Interviewer: The target is a DNA-cytosine methyltransferase from Pseudomonadota: MNEAARTLRRNQTDAERRLWHLLRDRRLDGWKFRRQHPVGPYVLDLYCADANMVIEIDGGQHDDDEHRKHDEKRTDYLASQGLKVMRFWNNEVMENTTGVLETIREALGPSPQPSPRERGEGEGRCT

The starting design is an antibody Fv: VH: EVQLLESGGGLVQPGGSLRLSCAASGFKVKKRPMAWVRQAPGKGLEWVSLLIPGGNKAYYADSVKGRFTISRDNSKNTLFLQMNRLRVEDTAVYFCVRALGYKGYGLPLWGRGTLVTVSS VL: DIQMTQSPSTLSASVGDRVTMTCRASQTISRYLAWYQQKPGKAPKLLIIQASFLKSGIPSRFSGSGSGTEFTLTISSLQPDDVATYYCQQDRGSPTFGLGTKVEIK

Folding the sequences together gives this model.
Amino acid sequence: MNEAARTLRRNQTDAERRLWHLLRDRRLDGWKFRRQHPVGPYVLDLYCADANMVIEIDGGQHDDDEHRKHDEKRTDYLASQGLKVMRFWNNEVMENTTGVLETIREALGPSPQPSPRERGEGEGRCT
Amino acid sequence: EVQLLESGGGLVQPGGSLRLSCAASGFKVKKRPMAWVRQAPGKGLEWVSLLIPGGNKAYYADSVKGRFTISRDNSKNTLFLQMNRLRVEDTAVYFCVRALGYKGYGLPLWGRGTLVTVSS
Amino acid sequence: DIQMTQSPSTLSASVGDRVTMTCRASQTISRYLAWYQQKPGKAPKLLIIQASFLKSGIPSRFSGSGSGTEFTLTISSLQPDDVATYYCQQDRGSPTFGLGTKVEIK
Repeated sequence: MNEAARTLRRNQTDAERRLWHLLRDRRLDGWKFRRQHPVGPYVLDLYCADANMVIEIDGGQHDDDEHRKHDEKRTDYLASQGLKVMRFWNNEVMENTTGVLETIREALGPSPQPSPRERGEGEGRCT
Repeated sequence: EVQLLESGGGLVQPGGSLRLSCAASGFKVKKRPMAWVRQAPGKGLEWVSLLIPGGNKAYYADSVKGRFTISRDNSKNTLFLQMNRLRVEDTAVYFCVRALGYKGYGLPLWGRGTLVTVSS
Repeated sequence: DIQMTQSPSTLSASVGDRVTMTCRASQTISRYLAWYQQKPGKAPKLLIIQASFLKSGIPSRFSGSGSGTEFTLTISSLQPDDVATYYCQQDRGSPTFGLGTKVEIK
């Protein structure tokens, strides 16, 4: 692991932390999100089991074909497991946080019945 | 009630100009990716333009690049399409659309459309 | 631009039939494909994103599959309400649509 990779990961962590703060504790319409969740050979940035949804934060721009192919392989694997992947750029999360949340809310769809595993605030909704 | 309502369509001669408006309710246009899609009579759908929030990045189909300009007025929560140097092949119903995201997310919210006819 | 080719252009089937239509991209678009339903005089309605994920509220008889250049939309049991034109759309690059498949009841 080189220093460029460590720097990129650190930048992604800032955006992931921003978004996690807004998703944790069922803060988005009662949906339960988890962070750093393992599935097969991958670790998912943010994951909602009830919605079969994965949210990934991408630090790269339109870069080389190698990164694009790795992301596509990851997305194909997760789709084979029934998991929809939504990707947002670092700067998108940082500069338009509210818009990112509304995009996520729209992709989640209508709020479900409260989760039976409610903790804390009392209202959890997952589909 | 989340809605998009287009207006400003009509009959115009080739070489003319027209400005389409799209009034949005139930959300802020400045915070969502917004697009225009058109459909010529009896034909399929054609993407026209996309406006990305944050930095106001605008993208255009090659067929309209240099002639059309997408914009918004945040105080009126309204999206615009300025169409200059219109051609007969620009004749279509123009839909205002809210995209779900930048790509891979589809176009979940459509207005009813406004008809633009370019004819002598 | 990435060209999207849909086939067939028109499809006739009976109520209850399994209906399949295809969409082919001129170059790989991975899973960046959406499907829409459009009825005459109406705006298109989003059915599926990322090739296979149903939008909330869409009947489960609709399903999508494919990756790369070949994609399929299936209606497992055709209903009268499904009479419409179906469009695929890629957005790996600048968005483009297919010309549509019109579905009719025999």

How does it sit?

Designer: Structures and binding effects alike are predictions from modelled interfaces, not measurements. Numbering runs sequentially along each chain; antibody residues are marked heavy or light, and the rest are the target's.

Heavy R32 and heavy R98 form salt bridges with E106, while heavy L100 lies against the same helix. Light F53 covers A79 and its neighbors, light Q50 reaches a strand at V85, and light R92 pairs with E72.

Interviewer: What happens with heavy P108Y and light F53T?

Designer: The proline grazes E106, and the phenylalanine rests on A79, G82, L83 and K84. This mutant is predicted to bind far more weakly, with no reliable pose. Threonine probably cannot cover the ring's patch, though the tyrosine may also interfere.

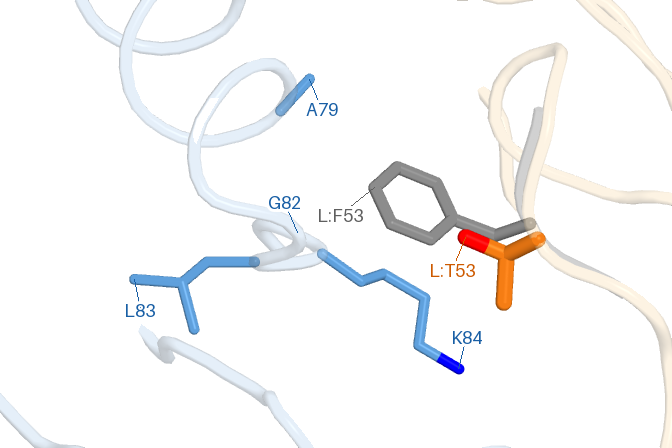
Light F53T, overlaid on the earlier pose near A79, G82, L83 and K84, with the old side chain gray, the new orange and target residues blue. Throughout, dashed lines are the polar contacts of just the one model drawn; the text goes by what most predictions agree on, which may be fewer bonds.

Interviewer: And light R92Y?

Designer: The arginine bridges to E72 but sits near the positive R68. Predicted affinity falls. No dependable pose emerges, but the salt bridge seems worth more than relief from that repulsion.

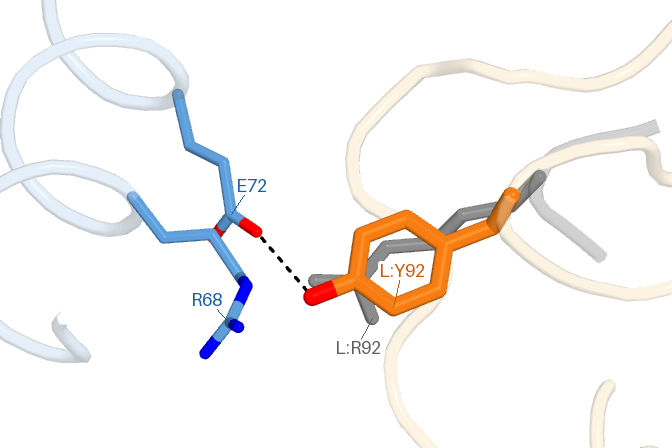
Light R92Y beside target R68 and E72.

Interviewer: What about heavy L100F/G101L?

Designer: In CDR-H3, the leucine contacts T103, E106 and A107, its backbone hydrogen-bonding to T103, which the glycine brushes. The calculation strongly disfavors the pair. The mutant cannot be placed with confidence. Replacing a flexible glycine might distort the loop, but neither swap is isolated.

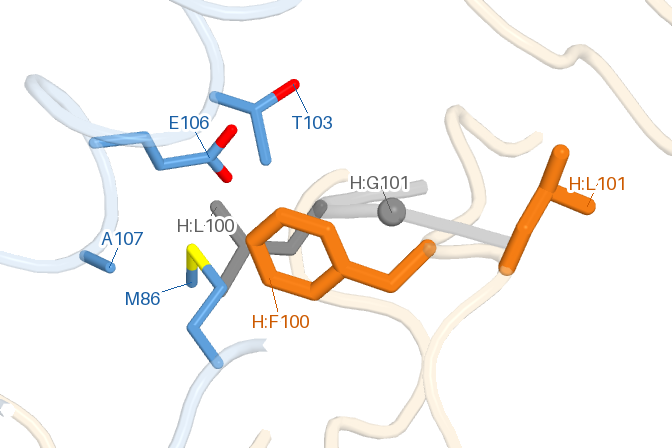
Heavy L100F/G101L with target M86, T103, E106 and A107.

Interviewer: How does heavy K31Y fare?

Designer: This CDR-H1 lysine only skims N96, T98 and G99. The mutant is predicted to bind more tightly and becomes the best design so far. Tyrosine leans on T98, and its backbone hydrogen-bonds to N96. Heavy R32 gains a salt bridge with E102, and light Y32 meets E72. The ring may settle the loop against the acidic helix.

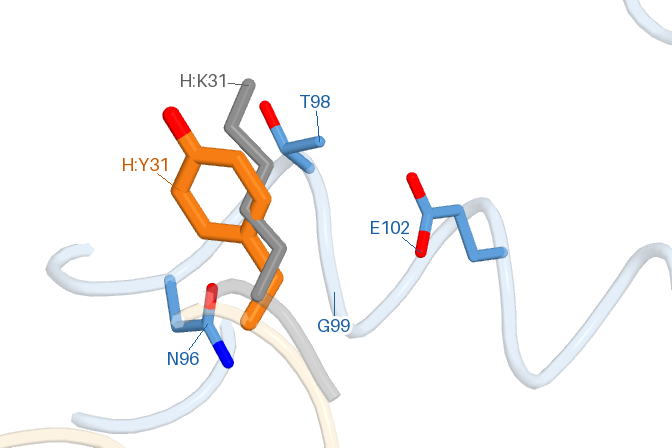
Heavy K31Y among target N96, T98, G99 and E102.

Interviewer: From there, what does heavy L100R/Y102D do?

Designer: The leucine now touches M86, T103 and E106, and the tyrosine M86 and R87. Predicted affinity falls sharply, and no convincing pose remains. Burying charges around the hydrophobic M86 is probably costly, even with E106 nearby.

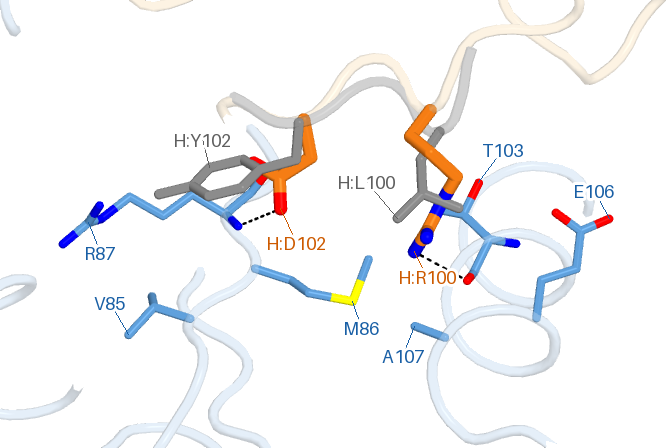
Heavy L100R/Y102D with target V85, M86, R87, T103, E106 and A107.

Interviewer: And heavy Y31V/R32H?

Designer: The tyrosine contacts N96 and T98; the arginine pairs with E102 and E106. This is expected to be a weaker binder. Valine keeps the backbone bond to N96 and touches G99, while histidine hydrogen-bonds to E102 without either salt bridge. Lost charge is a likely cause, though the missing ring may contribute.

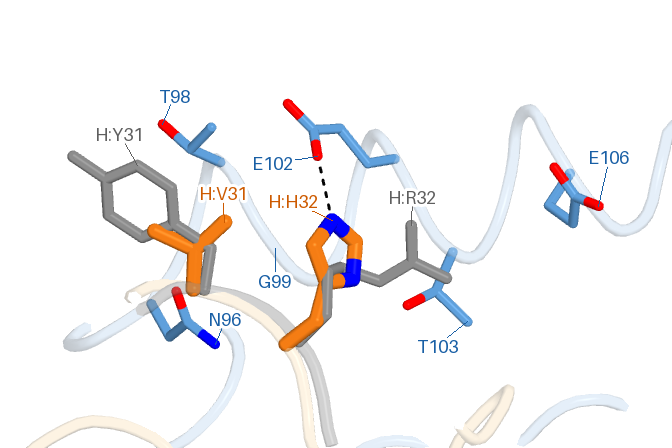
Heavy Y31V/R32H near target N96, T98, G99, E102 and E106.

Interviewer: What about light S30A/K55H?

Designer: The serine lies against E72, and the lysine hardly reaches E106. Predicted affinity rises, so both swaps carry forward. Alanine still touches E72, and histidine has no lasting contact. Heavy L100 regains its bond to T103, light R31 meets D76, and heavy Y105 shifts its hydrogen bond from the backbone of V85 to that of R87, although heavy Y102 leaves M86 and R87. The interface may reseat, but the swapped residues' own contacts don't explain the gain.

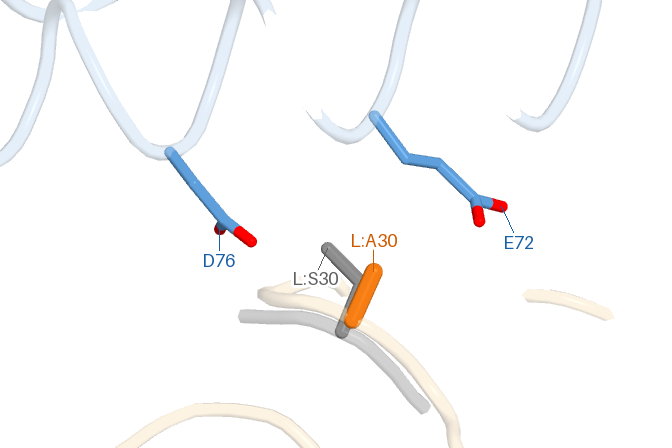
Light S30A beside target E72 and D76.

Interviewer: What does heavy R32N do alone?

Designer: It replaces the arginine spanning E102 and E106, and is predicted to be damaging. Asparagine offers just a hydrogen bond to E102, and heavy L100 loses its M86 contact and T103 bond. A short, neutral side chain apparently cannot serve both glutamates.

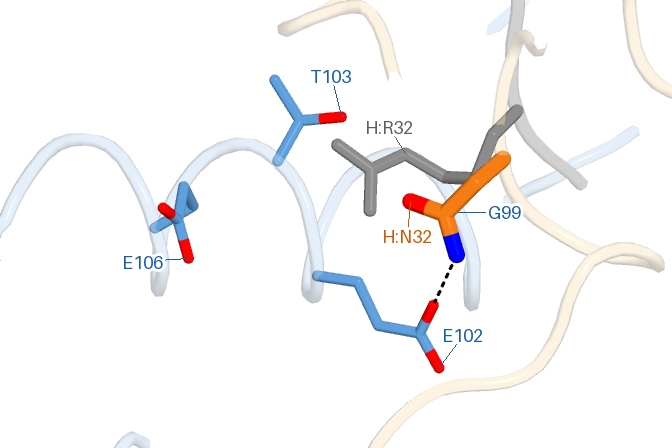
Heavy R32N with target G99, E102, T103 and E106.

Interviewer: And light Q50E/R92H?

Designer: The glutamine hydrogen-bonds to the backbone of V85, and the arginine pairs with E72. The mutant is predicted to bind much more weakly. Both interactions disappear, and heavy L100 slips off M86 and E106, despite new heavy-chain contacts at E92 and N96. As with tyrosine at light 92, losing the salt bridge plausibly hurts; glutamate also lacks glutamine's hydrogen-bond donor.

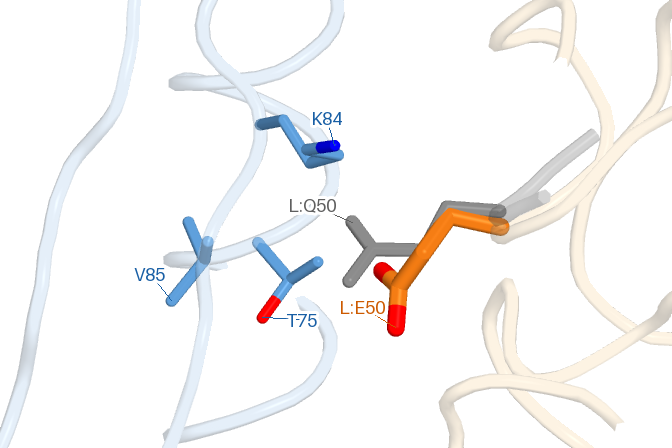
Light Q50E near target T75, K84 and V85.

Interviewer: How about heavy G54V/L100F?

Designer: The CDR-H2 glycine has no stable contact, while the leucine touches M86, T103 and E106. The calculation favors this mutant, making it the best design so far. Valine reaches E92 and E95, and phenylalanine extends the leucine's coverage to A107. Heavy Y102 returns to M86 and R87, though some contacts along that strand go, including light Q50's bond. Both swaps plausibly add useful packing. That also points to heavy G101L as the earlier problem, albeit in a different background.

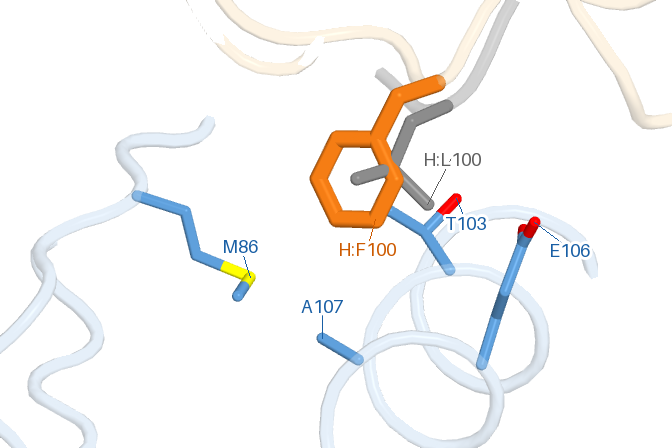
Heavy L100F against target M86, T103, E106 and A107.

Interviewer: What happens with heavy Y31R and light R31K?

Designer: The tyrosine meets N96 and T98; the light-chain arginine lies along T75, D76 and A79. Predicted affinity falls steeply. The new arginine keeps the tyrosine's contacts and pairs with E102, but heavy R32 loses that partner. Lysine retains only A79, and light S67 loses a hydrogen bond to D76. The mutant seems merely to relocate a salt bridge while thinning the light chain's contact.

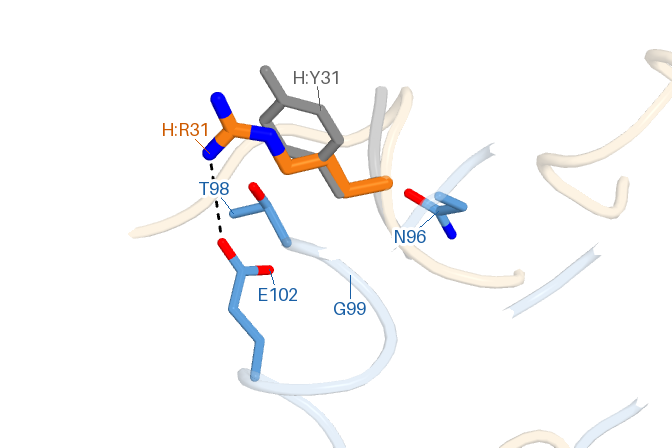
Heavy Y31R near target N96, T98, G99 and E102.

Interviewer: And heavy Y102A?

Designer: The tyrosine rests against M86 and R87 and hydrogen-bonds to the latter. The swap is predicted to be tolerated, with essentially no change, so tyrosine stays. Alanine scarcely reaches either residue, but light Q50 recovers its bond to V85. Either that compensates, or the ring, whose contacts shift between mutants, contributes little.

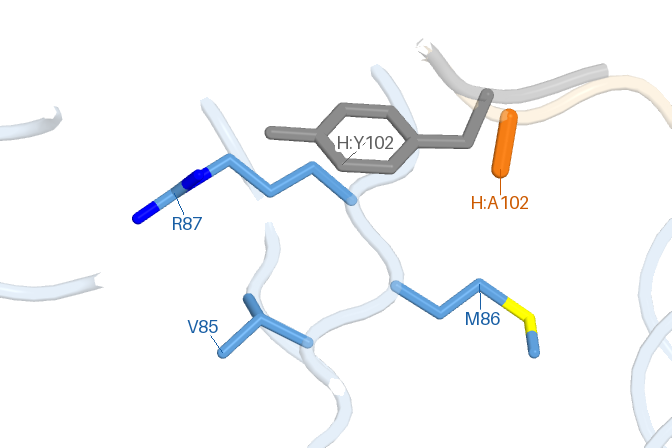
Heavy Y102A beside target V85, M86 and R87.

Interviewer: What about light A30H?

Designer: This CDR-L1 alanine touches E72. The mutant is expected to be a weaker binder. Yet histidine contacts E72, T75 and D76, hydrogen-bonding to D76 and the E72 backbone. Meanwhile light R31 loses T75, light S67 loses D76, and heavy Y102 shifts toward F88 and E92. The larger side chain may displace neighbors that suit this helix better.

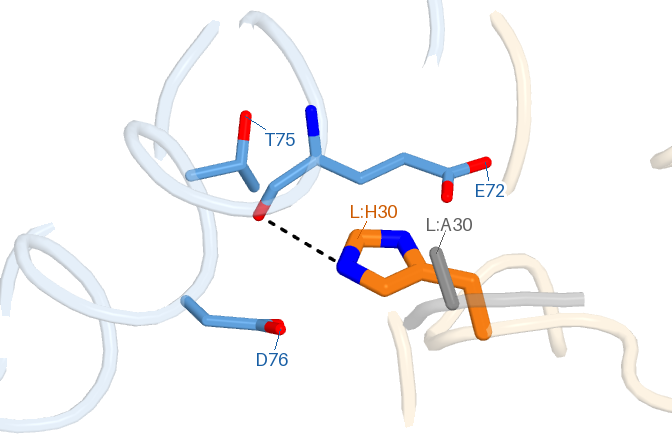
Light A30H with target E72, T75 and D76.

Interviewer: How do heavy F100L and light F53L fare?

Designer: The heavy-chain ring covers M86, T103, E106 and A107, the light-chain ring A79, G82, L83 and K84. Together the swaps are predicted to be very damaging. Heavy L100 keeps only T103 and E106, and light L53 only K84. These patches seem to prefer broad aromatic faces, though the loss cannot be divided between them.

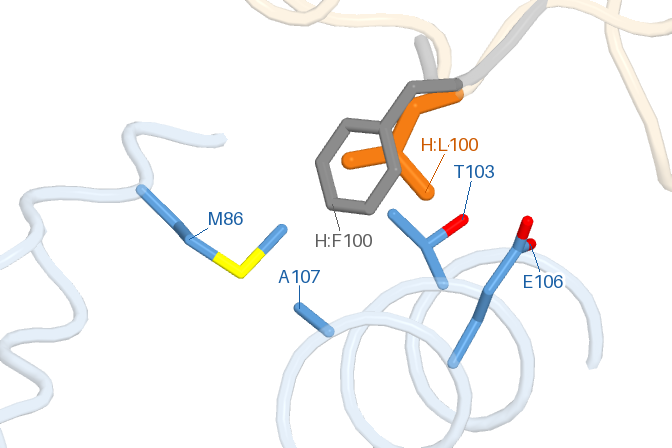
Heavy F100L against target M86, T103, E106 and A107.

Interviewer: And heavy Y31D/R32K?

Designer: The tyrosine sits at N96 and T98, the arginine between E102 and E106. The calculation heavily disfavors this mutant. Aspartate makes almost no contact. Lysine keeps the E106 salt bridge and hydrogen-bonds to T103 and the E102 backbone, but loses the E102 bridge. Aspartate may be repelled by the acidic helix, and lysine probably spans two carboxylates less readily than arginine.

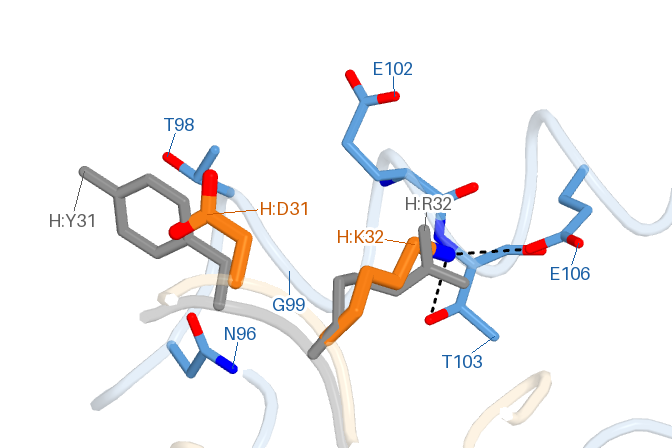
Heavy Y31D/R32K near target N96, T98, E102, T103 and E106.

Interviewer: What about heavy L107F with light A30S?

Designer: The leucine makes no consistent target contact, and the alanine touches E72. Predicted affinity is about level, so neither swap is kept. Phenylalanine also stays clear of the target, serine keeps E72, and light Q50 regains its V85 bond. Either small residue seems acceptable at light 30.

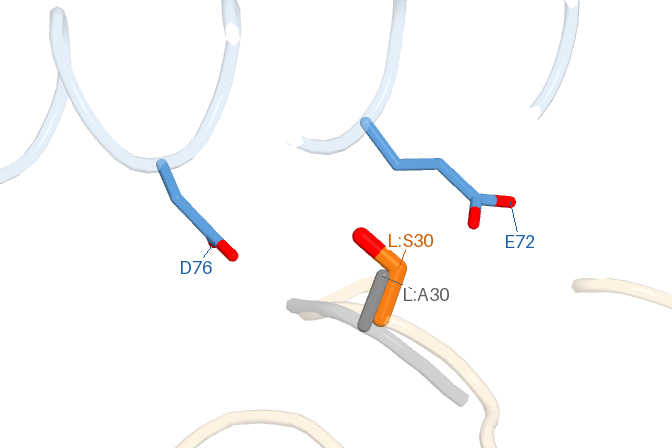
Light A30S beside target E72 and D76.

Interviewer: Which design comes out best overall?

Designer: The one with heavy K31Y/G54V/L100F and light S30A/K55H. It is predicted to bind far more tightly than the start, with a confidently modelled interface. Its sequence is: VH: EVQLLESGGGLVQPGGSLRLSCAASGFKVKYRPMAWVRQAPGKGLEWVSLLIPVGNKAYYADSVKGRFTISRDNSKNTLFLQMNRLRVEDTAVYFCVRAFGYKGYGLPLWGRGTLVTVSS VL: DIQMTQSPSTLSASVGDRVTMTCRASQTIARYLAWYQQKPGKAPKLLIIQASFLHSGIPSRFSGSGSGTEFTLTISSLQPDDVATYYCQQDRGSPTFGLGTKVEIK

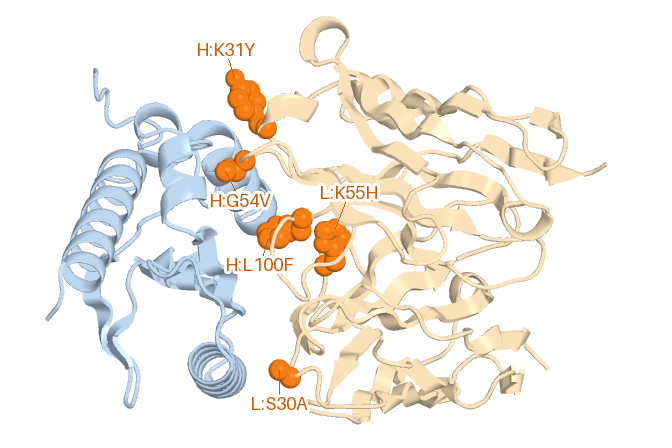
The final complex, with the target pale blue, the binder pale orange and side chains that differ from the start as orange spheres.

Interviewer: So what does this target want from a binder?

Designer: The predictions favor arginines facing its glutamates: heavy R32 at E102 and E106, and light R92 at E72. Heavy R98 also pairs with E106, though no mutant tests it. They favor aromatic rings at heavy 31 against T98, at heavy 100 between M86 and the E106 helix, and at light 53 over A79 and G82 to K84. Support for the last two, and for valine at heavy 54 and histidine at light 55, comes only from paired swaps.

Light 30 is best kept small, while heavy 102 can do without its ring. The predictions argue against neutral replacements for heavy R32 or light R92 and, less certainly, against bulk at heavy 101, charges beside M86, and acidic residues at heavy 31 or light 50. Extra contacts offer little when they cost a neighbor its own.